# A nanobody against a bacterial nucleotidyl transferase domain

The starting design was a 122-residue nanobody that rested all three CDRs on a polymerase nucleotidyl transferase domain-containing protein from Pseudomonadota. All structures and outcomes described here came from computational prediction, not measurement, and real binding may differ.

Target: MSSDSDRPALHLPARYLAIVKDILRRYLPHAEVWAYGSRVNGDHYDASDLDLVVRQPDDLTRRQPDLDEIAAAFSDSDLPILVQIVDWARIPDAFREEIEAGYMVLQRVDSSTLSPPASSTPTSAPCRSSGR

Starting nanobody: QWQLVESGGGLVQAGGSLRLSCTASGFSVRSYIMGWYRQTAGNEREWVAAIIGRDFPYYADSVKGRFTISRDNAKNTVYLQMNSLKPEDTAVYYCAANRVWIMGEIESSTYWGQGTPVTVSS

The two are predicted to dock like this:
Amino acid sequence: MSSDSDRPALHLPARYLAIVKDILRRYLPHAEVWAYGSRVNGDHYDASDLDLVVRQPDDLTRRQPDLDEIAAAFSDSDLPILVQIVDWARIPDAFREEIEAGYMVLQRVDSSTLSPPASSTPTSAPCRSSGR
Amino acid sequence: QWQLVESGGGLVQAGGSLRLSCTASGFSVRSYIMGWYRQTAGNEREWVAAIIGRDFPYYADSVKGRFTISRDNAKNTVYLQMNSLKPEDTAVYYCAANRVWIMGEIESSTYWGQGTPVTVSS
């Protein structure tokens, strides 16, 4: 029905999802993170790895720094499944197309988080959300 | 208990081909992010190829178009087909199983095979 925002939920036990979200929030607090692969496309296998891509939504060509720290965090965690992390800015276009064919947003970056509140002024009046 | 055994290395003339094999025991190659690395004397290991995502082969620029990584889950084996070999491909080649893989980086939890030497003569 809706475009790609209502794809099925991530096939991952809730306890493991909590560990993943905590690590992502802690180490990549300003990145958008998508899950893709078999745990999203409904073609899951029991021991499937968790496939993640890190994105900078304000500039999709900007590389994510400091990914070695999050690799260590996953390795030291109680998470019993494998985690693959790739950077959107560094993967080939063919792989981006594969990811875009089936993904779920696991972590968003709020636009208010990108704009420091102390020096922010409201932008001009927003477009009215009137029905069409 | 876990073991990665590489084979297929050797001496070959420039322009030749070799096929490296890496057979796992004690764990399934499907459950890990499998890759190939190589090391020349006096240098750190460098990434060569990996299978990322479900079955997406990904290569270092220096080998793109000449090397092919593949996986046979039924044989629990990963391969590296190396064509159009050059003297600069001379190295010890290592199979690796990664719990976490980030853009070809070597992680502390990487599990390594013993390595198989490849020498490409001019």

Residues are numbered sequentially along each chain, with no antibody scheme. The site centred on a target strand, V83 to D87, where the backbone of binder W101 paired with target I85. The rest of CDR3 reached target L67, A71 and R90, among others. CDR1 lay against target Y45, L82 and Q84, while CDR2 covered target P92, A94 and F95 and made a salt bridge to target D43.

## The central strand and its flanks

The first variant combined Y58W in CDR2 with R99Y in CDR3. Y58 had rested on target P92, while R99 had touched target L82 and hydrogen-bonded to the backbone of target F74, S75 and L79. The variant was expected to bind more weakly than the parent sequence. It could not be placed reliably on the target, and neither mutation could be singled out.

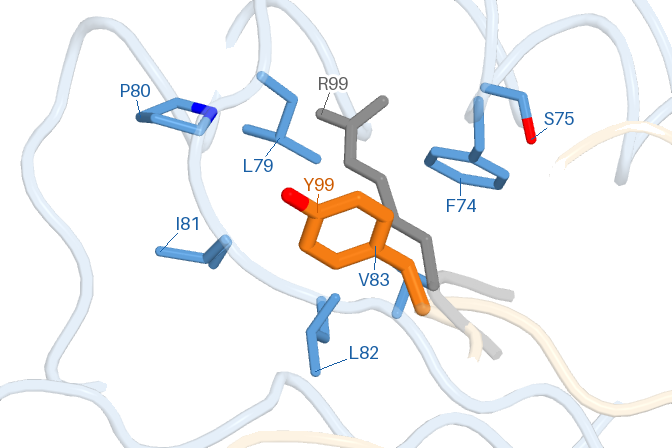
R99Y laid onto the parent's pose near target F74, S75, L79 and L82, with the old side chain gray, the new one orange and target residues blue. Each close-up shows one of several predicted models, with close polar atoms joined by dashes; the text goes by what most predictions agree on, which may be fewer bonds.

W101L changed the CDR3 residue that paired with target I85 and leaned on target V86. This binder was predicted to underperform the parent sequence, and its position was uncertain. Leucine can make the same backbone bond, so the large ring probably supplied packing or supported the loop.

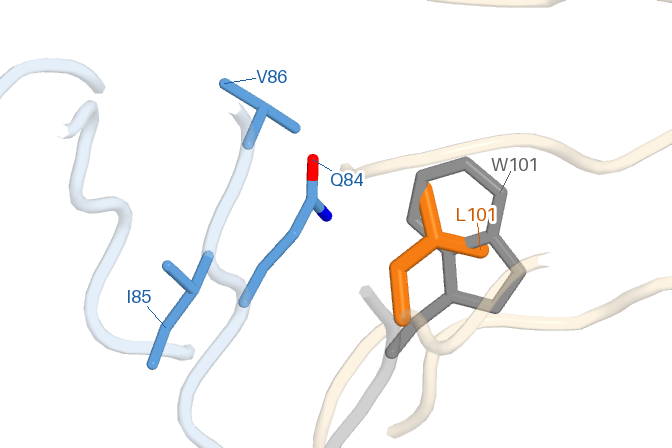
W101L laid onto the parent's pose beside target Q84, I85 and V86.

S31G altered a CDR1 serine that grazed target L82, and Y58E replaced the ring on target P92. With the parent sequence as baseline, the pair sharply lowered predicted affinity. No dependable complex emerged. Glycine may have loosened CDR1, or a carboxylate may have suited the proline surface poorly.

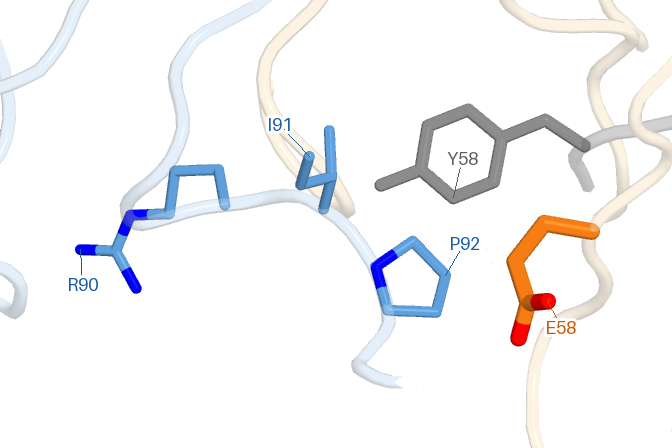
Y58E near target R90, I91 and P92.

I33N put an amide where a CDR1 isoleucine had lain against target Q84. Computed binding came out much weaker than for the parent sequence, with no settled pose. Although glutamine is polar, this spot apparently called for nonpolar packing against it.

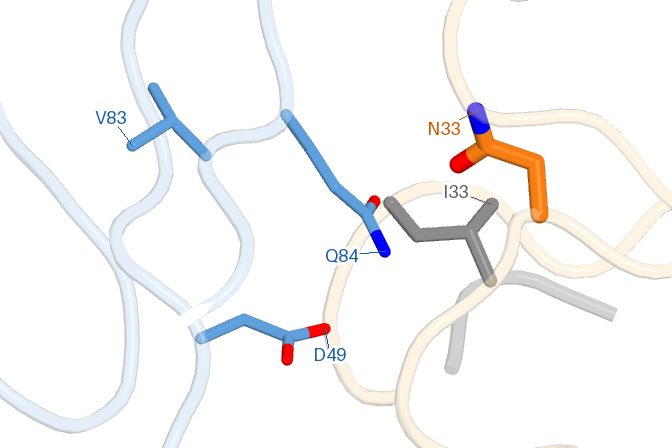
I33N near target D49, V83 and Q84.

The next variant joined I52L in CDR2 with R99L. I52 had touched target Q84 and F95, and R99 had held its hydrogen bonds to the target backbone. As for binding, the prediction was tighter than for the parent sequence, and both mutations were carried forward. L52 sat on target P92 and F95, while L99 lay along target L82, V83 and Q84 and paired its backbone with target I85. Binder S31 and M103 gained backbone hydrogen bonds to target Q84 and R90, respectively, and binder E105 met target R63, though binder V100 left target A71. The loops seemed to have settled better along the strand, through either mutation or both.

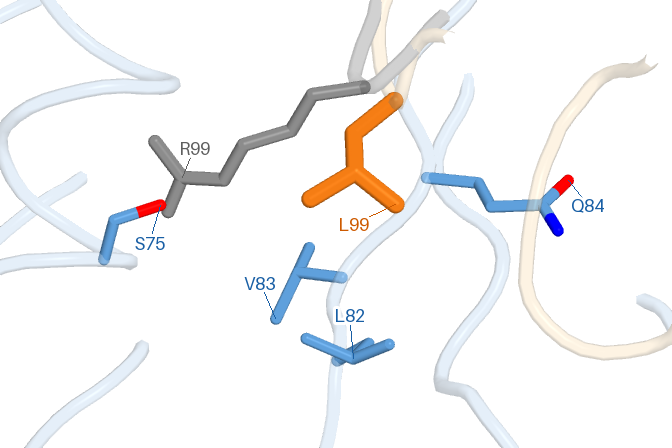
R99L near target S75, L82, V83 and Q84, with the old binder laid onto the new pose.

## The helices and the loop around target R90

S109Y replaced a CDR3 serine that hydrogen-bonded to D68 on a target helix. If it were made, the prediction ran, binding would be badly compromised relative to the parent sequence. The tyrosine found no lasting contact, binder I33 lost target Q84, and binder L99 lost target V83 and Q84. Its bulk probably disturbed the loop's seating.

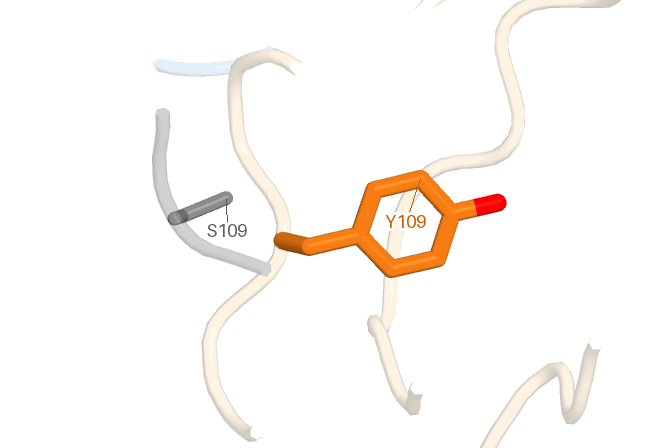
S109Y, with the old binder laid onto the new pose and no target residue near enough to draw.

L52M exchanged the CDR2 leucine on target P92 and F95 for a longer, unbranched chain. Far weaker binding than the parent's was expected, and no reliable pose was found. Hydrophobicity alone seemed insufficient here without the right shape.

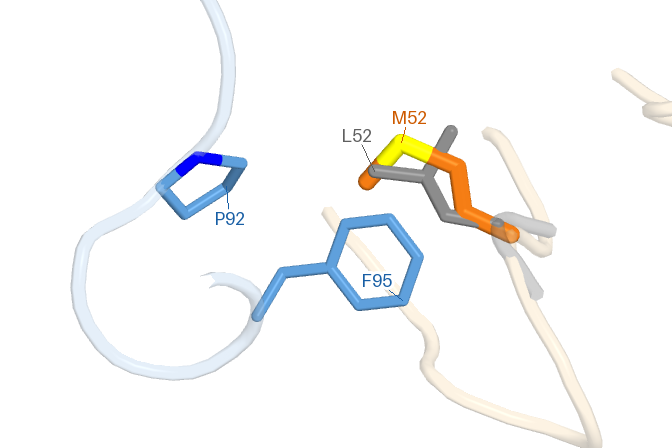
L52M beside target P92 and F95.

M103A shortened a CDR3 residue that both touched target R90 and paired with its backbone. This binder outperformed the parent sequence in the prediction and took its place. A103 still touched target R90, without the backbone bond, while binder W101 gained a hydrogen bond to that backbone and contact with target V86. Binder L52 gave up target P92, and binder L99 gave up target V83 and Q84. Removing a long, flexible chain may have let the loop tip settle more easily.

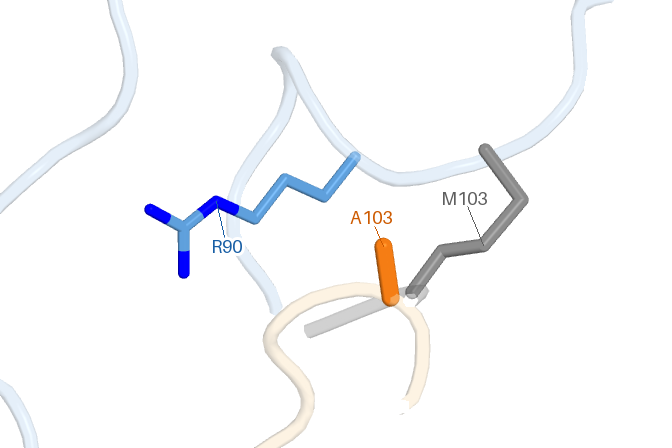
M103A beside target R90.

I102V and E107S came together in CDR3. I102 had rested on target R90, and E107 had pressed its negative charge close to that of target D68. Against the parent sequence, the pair greatly raised predicted affinity, and both were kept. S107 hydrogen-bonded to target D68, and V102 touched target R63 and R90. Binder V100 gained target I85 and binder E105 gained target R63, while W101 lost its two recent contacts. Trading repulsion for a hydrogen bond was a plausible reason, though the valine's share could not be separated.

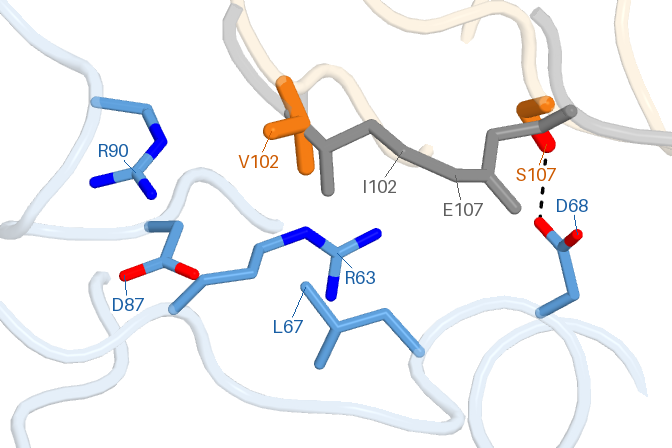
I102V and E107S with target R63, L67, D68, D87 and R90.

## Between helix and strand

V100A trimmed the CDR3 valine lodged among target L67, A71 and I85, while V102W enlarged the one on target R63 and R90. Modelled binding came out far weaker than for the parent sequence, and the complex was poorly defined. An underfilled hollow, a crowded loop tip or both could have been responsible.

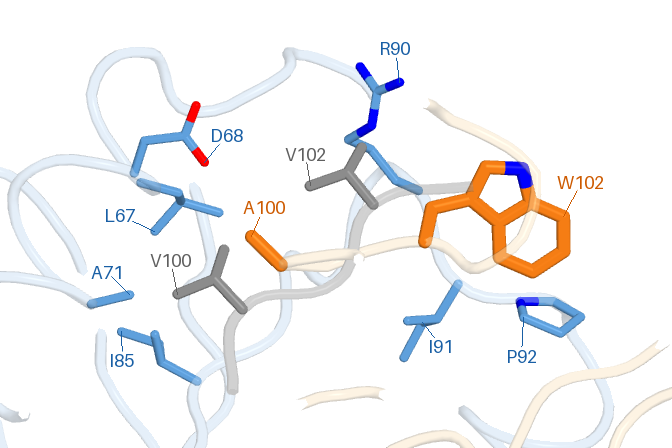
V100A and V102W with target L67, A71, I85 and R90.

L99Y changed the leucine that touched target L82 and paired with target I85. For this mutation, the prediction was much looser binding than the parent's. Tyrosine kept both contacts and added target S75, but binder V100 came away from target I85. The ring may have displaced its neighbour.

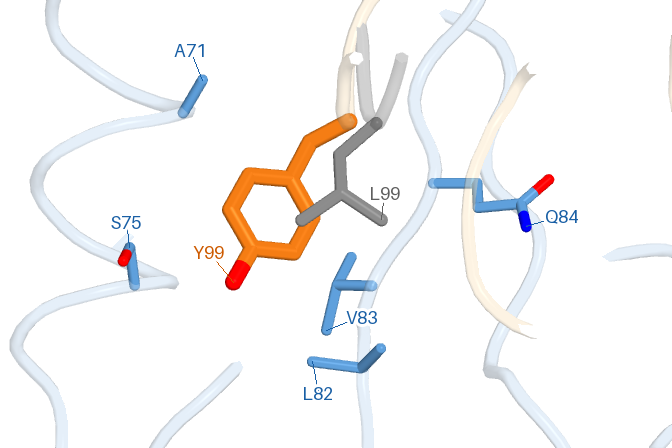
L99Y among target A71, S75, L82, V83 and Q84.

R54K altered a CDR2 arginine that by now only brushed target D43, and V100F enlarged the valine on target L67, A71 and I85. Were both made, binding would be expected to fall far below that of the parent sequence. K54 made no stable contact, whereas F100 kept the valine's partners and added target I70 and F74. The contacts did not readily explain so large a loss.

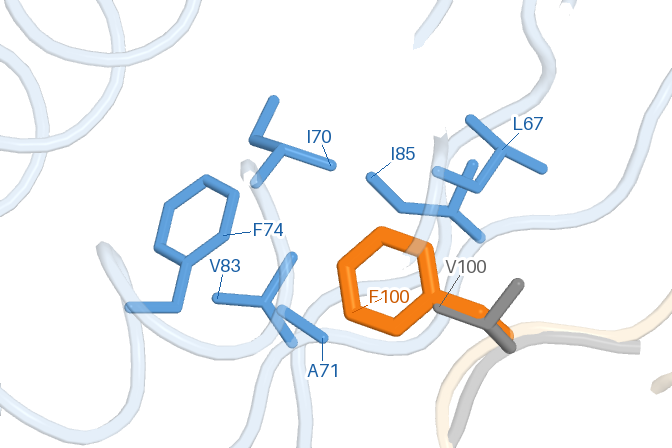
V100F among target L67, I70, A71, F74 and I85.

V100M changed that same valine alone. This variant was expected to bind more weakly than the parent sequence. Methionine kept all three partners, and binder W101 picked up target V86 and R90. However, binder I33 lost target Q84, and binder V102 and E105 lost target R63. Accommodating the longer chain probably shifted the wider interface.

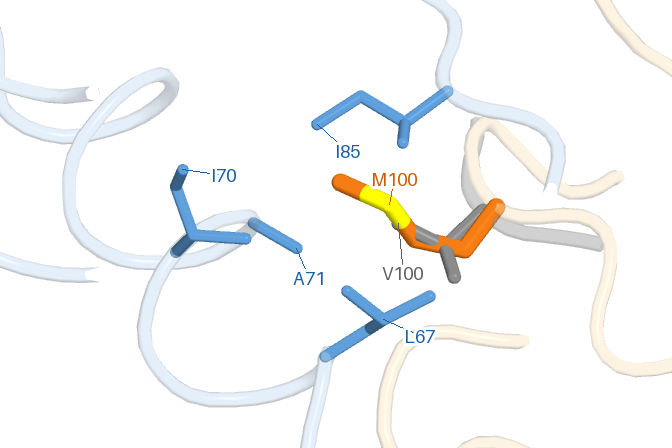
V100M among target L67, I70, A71 and I85.

## The CDR1 and CDR2 side

I33Y and Y58L replaced the residues on target Q84 and P92, respectively. The binder carrying both was predicted to fall far short of the parent sequence. Y33 spread over target Q84, I85 and V86, and L58 stayed on target P92. Yet binder F56 lost that proline, and binder V100 lost target A71 and I85. Either mutation might have tilted the nanobody away from the helix.

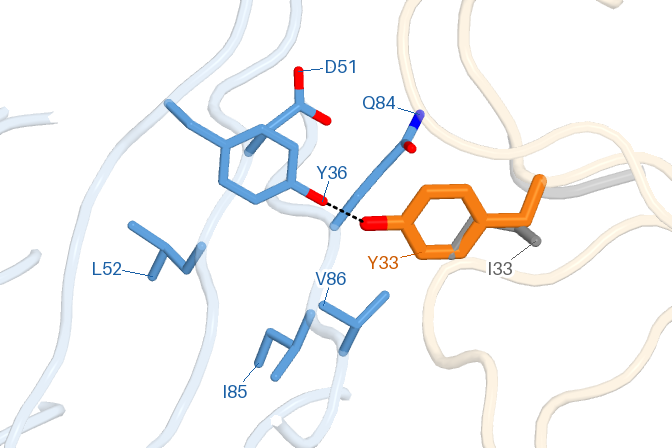
I33Y near target Y36, D51, Q84, I85 and V86.

S31I changed the CDR1 residue whose backbone bonded to target Q84, and L99F the CDR3 leucine at target L82 and I85. Relative to the parent sequence, they lowered computed affinity steeply and left no trustworthy pose. This fitted the earlier results with rings at binder position 99, although S31I may also have contributed.

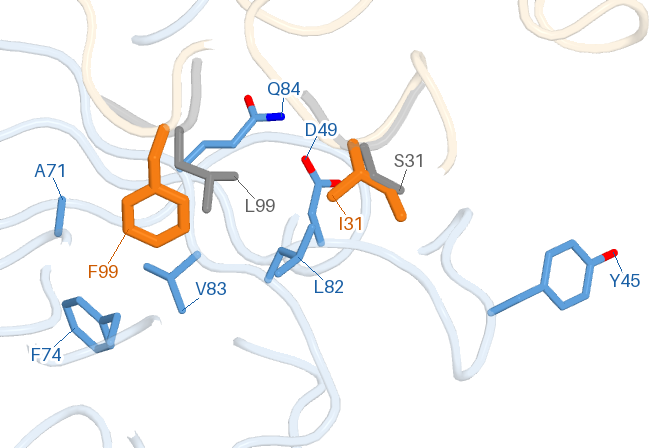
L99F and S31I with target Y45, F74, L82 and Q84.

L52F put a ring in place of the CDR2 leucine on target F95. Predicted binding came out much weaker than for the parent sequence. F52 touched target V86 as well as F95, but binder V100 lost target I85. Extra bulk here may have propped CDR3 out of position.

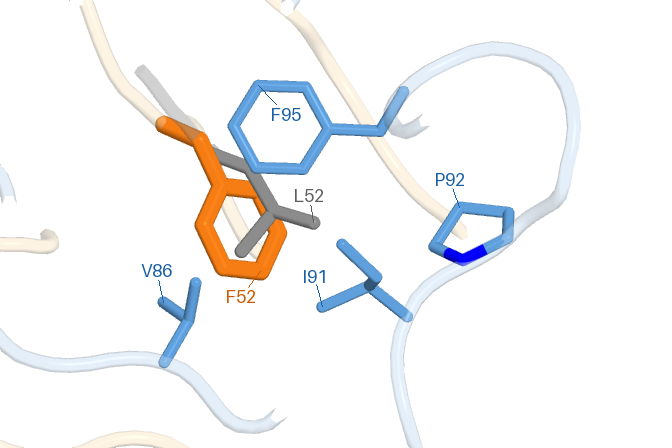
L52F among target V86, I91, P92 and F95.

## The interface as a whole

The best design carried I52L, R99L, I102V, M103A and E107S, and was predicted to bind far better than the start, in a confidently modelled pose.

Its sequence: QWQLVESGGGLVQAGGSLRLSCTASGFSVRSYIMGWYRQTAGNEREWVAAILGRDFPYYADSVKGRFTISRDNAKNTVYLQMNSLKPEDTAVYYCAANLVWVAGEISSSTYWGQGTPVTVSS

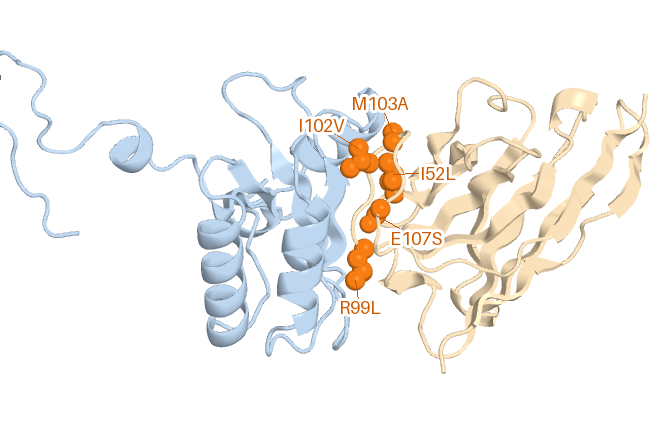
The whole final complex, with the target pale blue, the binder pale orange and side chains that differ from the start as orange spheres.

The predictions favored a CDR3 whose backbone paired with target I85 through binder positions 99 and 101, with leucine at the first and tryptophan at the second. Between them, a compact V100 suited the hollow formed by target L67, A71 and I85. Alanine did better than methionine at binder position 103, beside target R90, while binder V102 and a salt bridge from binder E105 engaged target R63. Near target D68, the preferred design had small hydrogen-bond donors, serines at binder positions 107 to 109, and no opposing glutamate at 107.

In the other loops, the predictions favored branched aliphatic residues, with binder I33 on target Q84 and binder L52 on target F95. Binder F56 and Y58 covered target P92, though Y58 was never varied alone. They disfavored asparagine at binder position 33, methionine at 52 or 100, and aromatic rings at 52, 99 or 109. Larger side chains often touched more of the target yet belonged to variants with weaker predicted binding, so a close fit along the strand appeared to matter more than added bulk.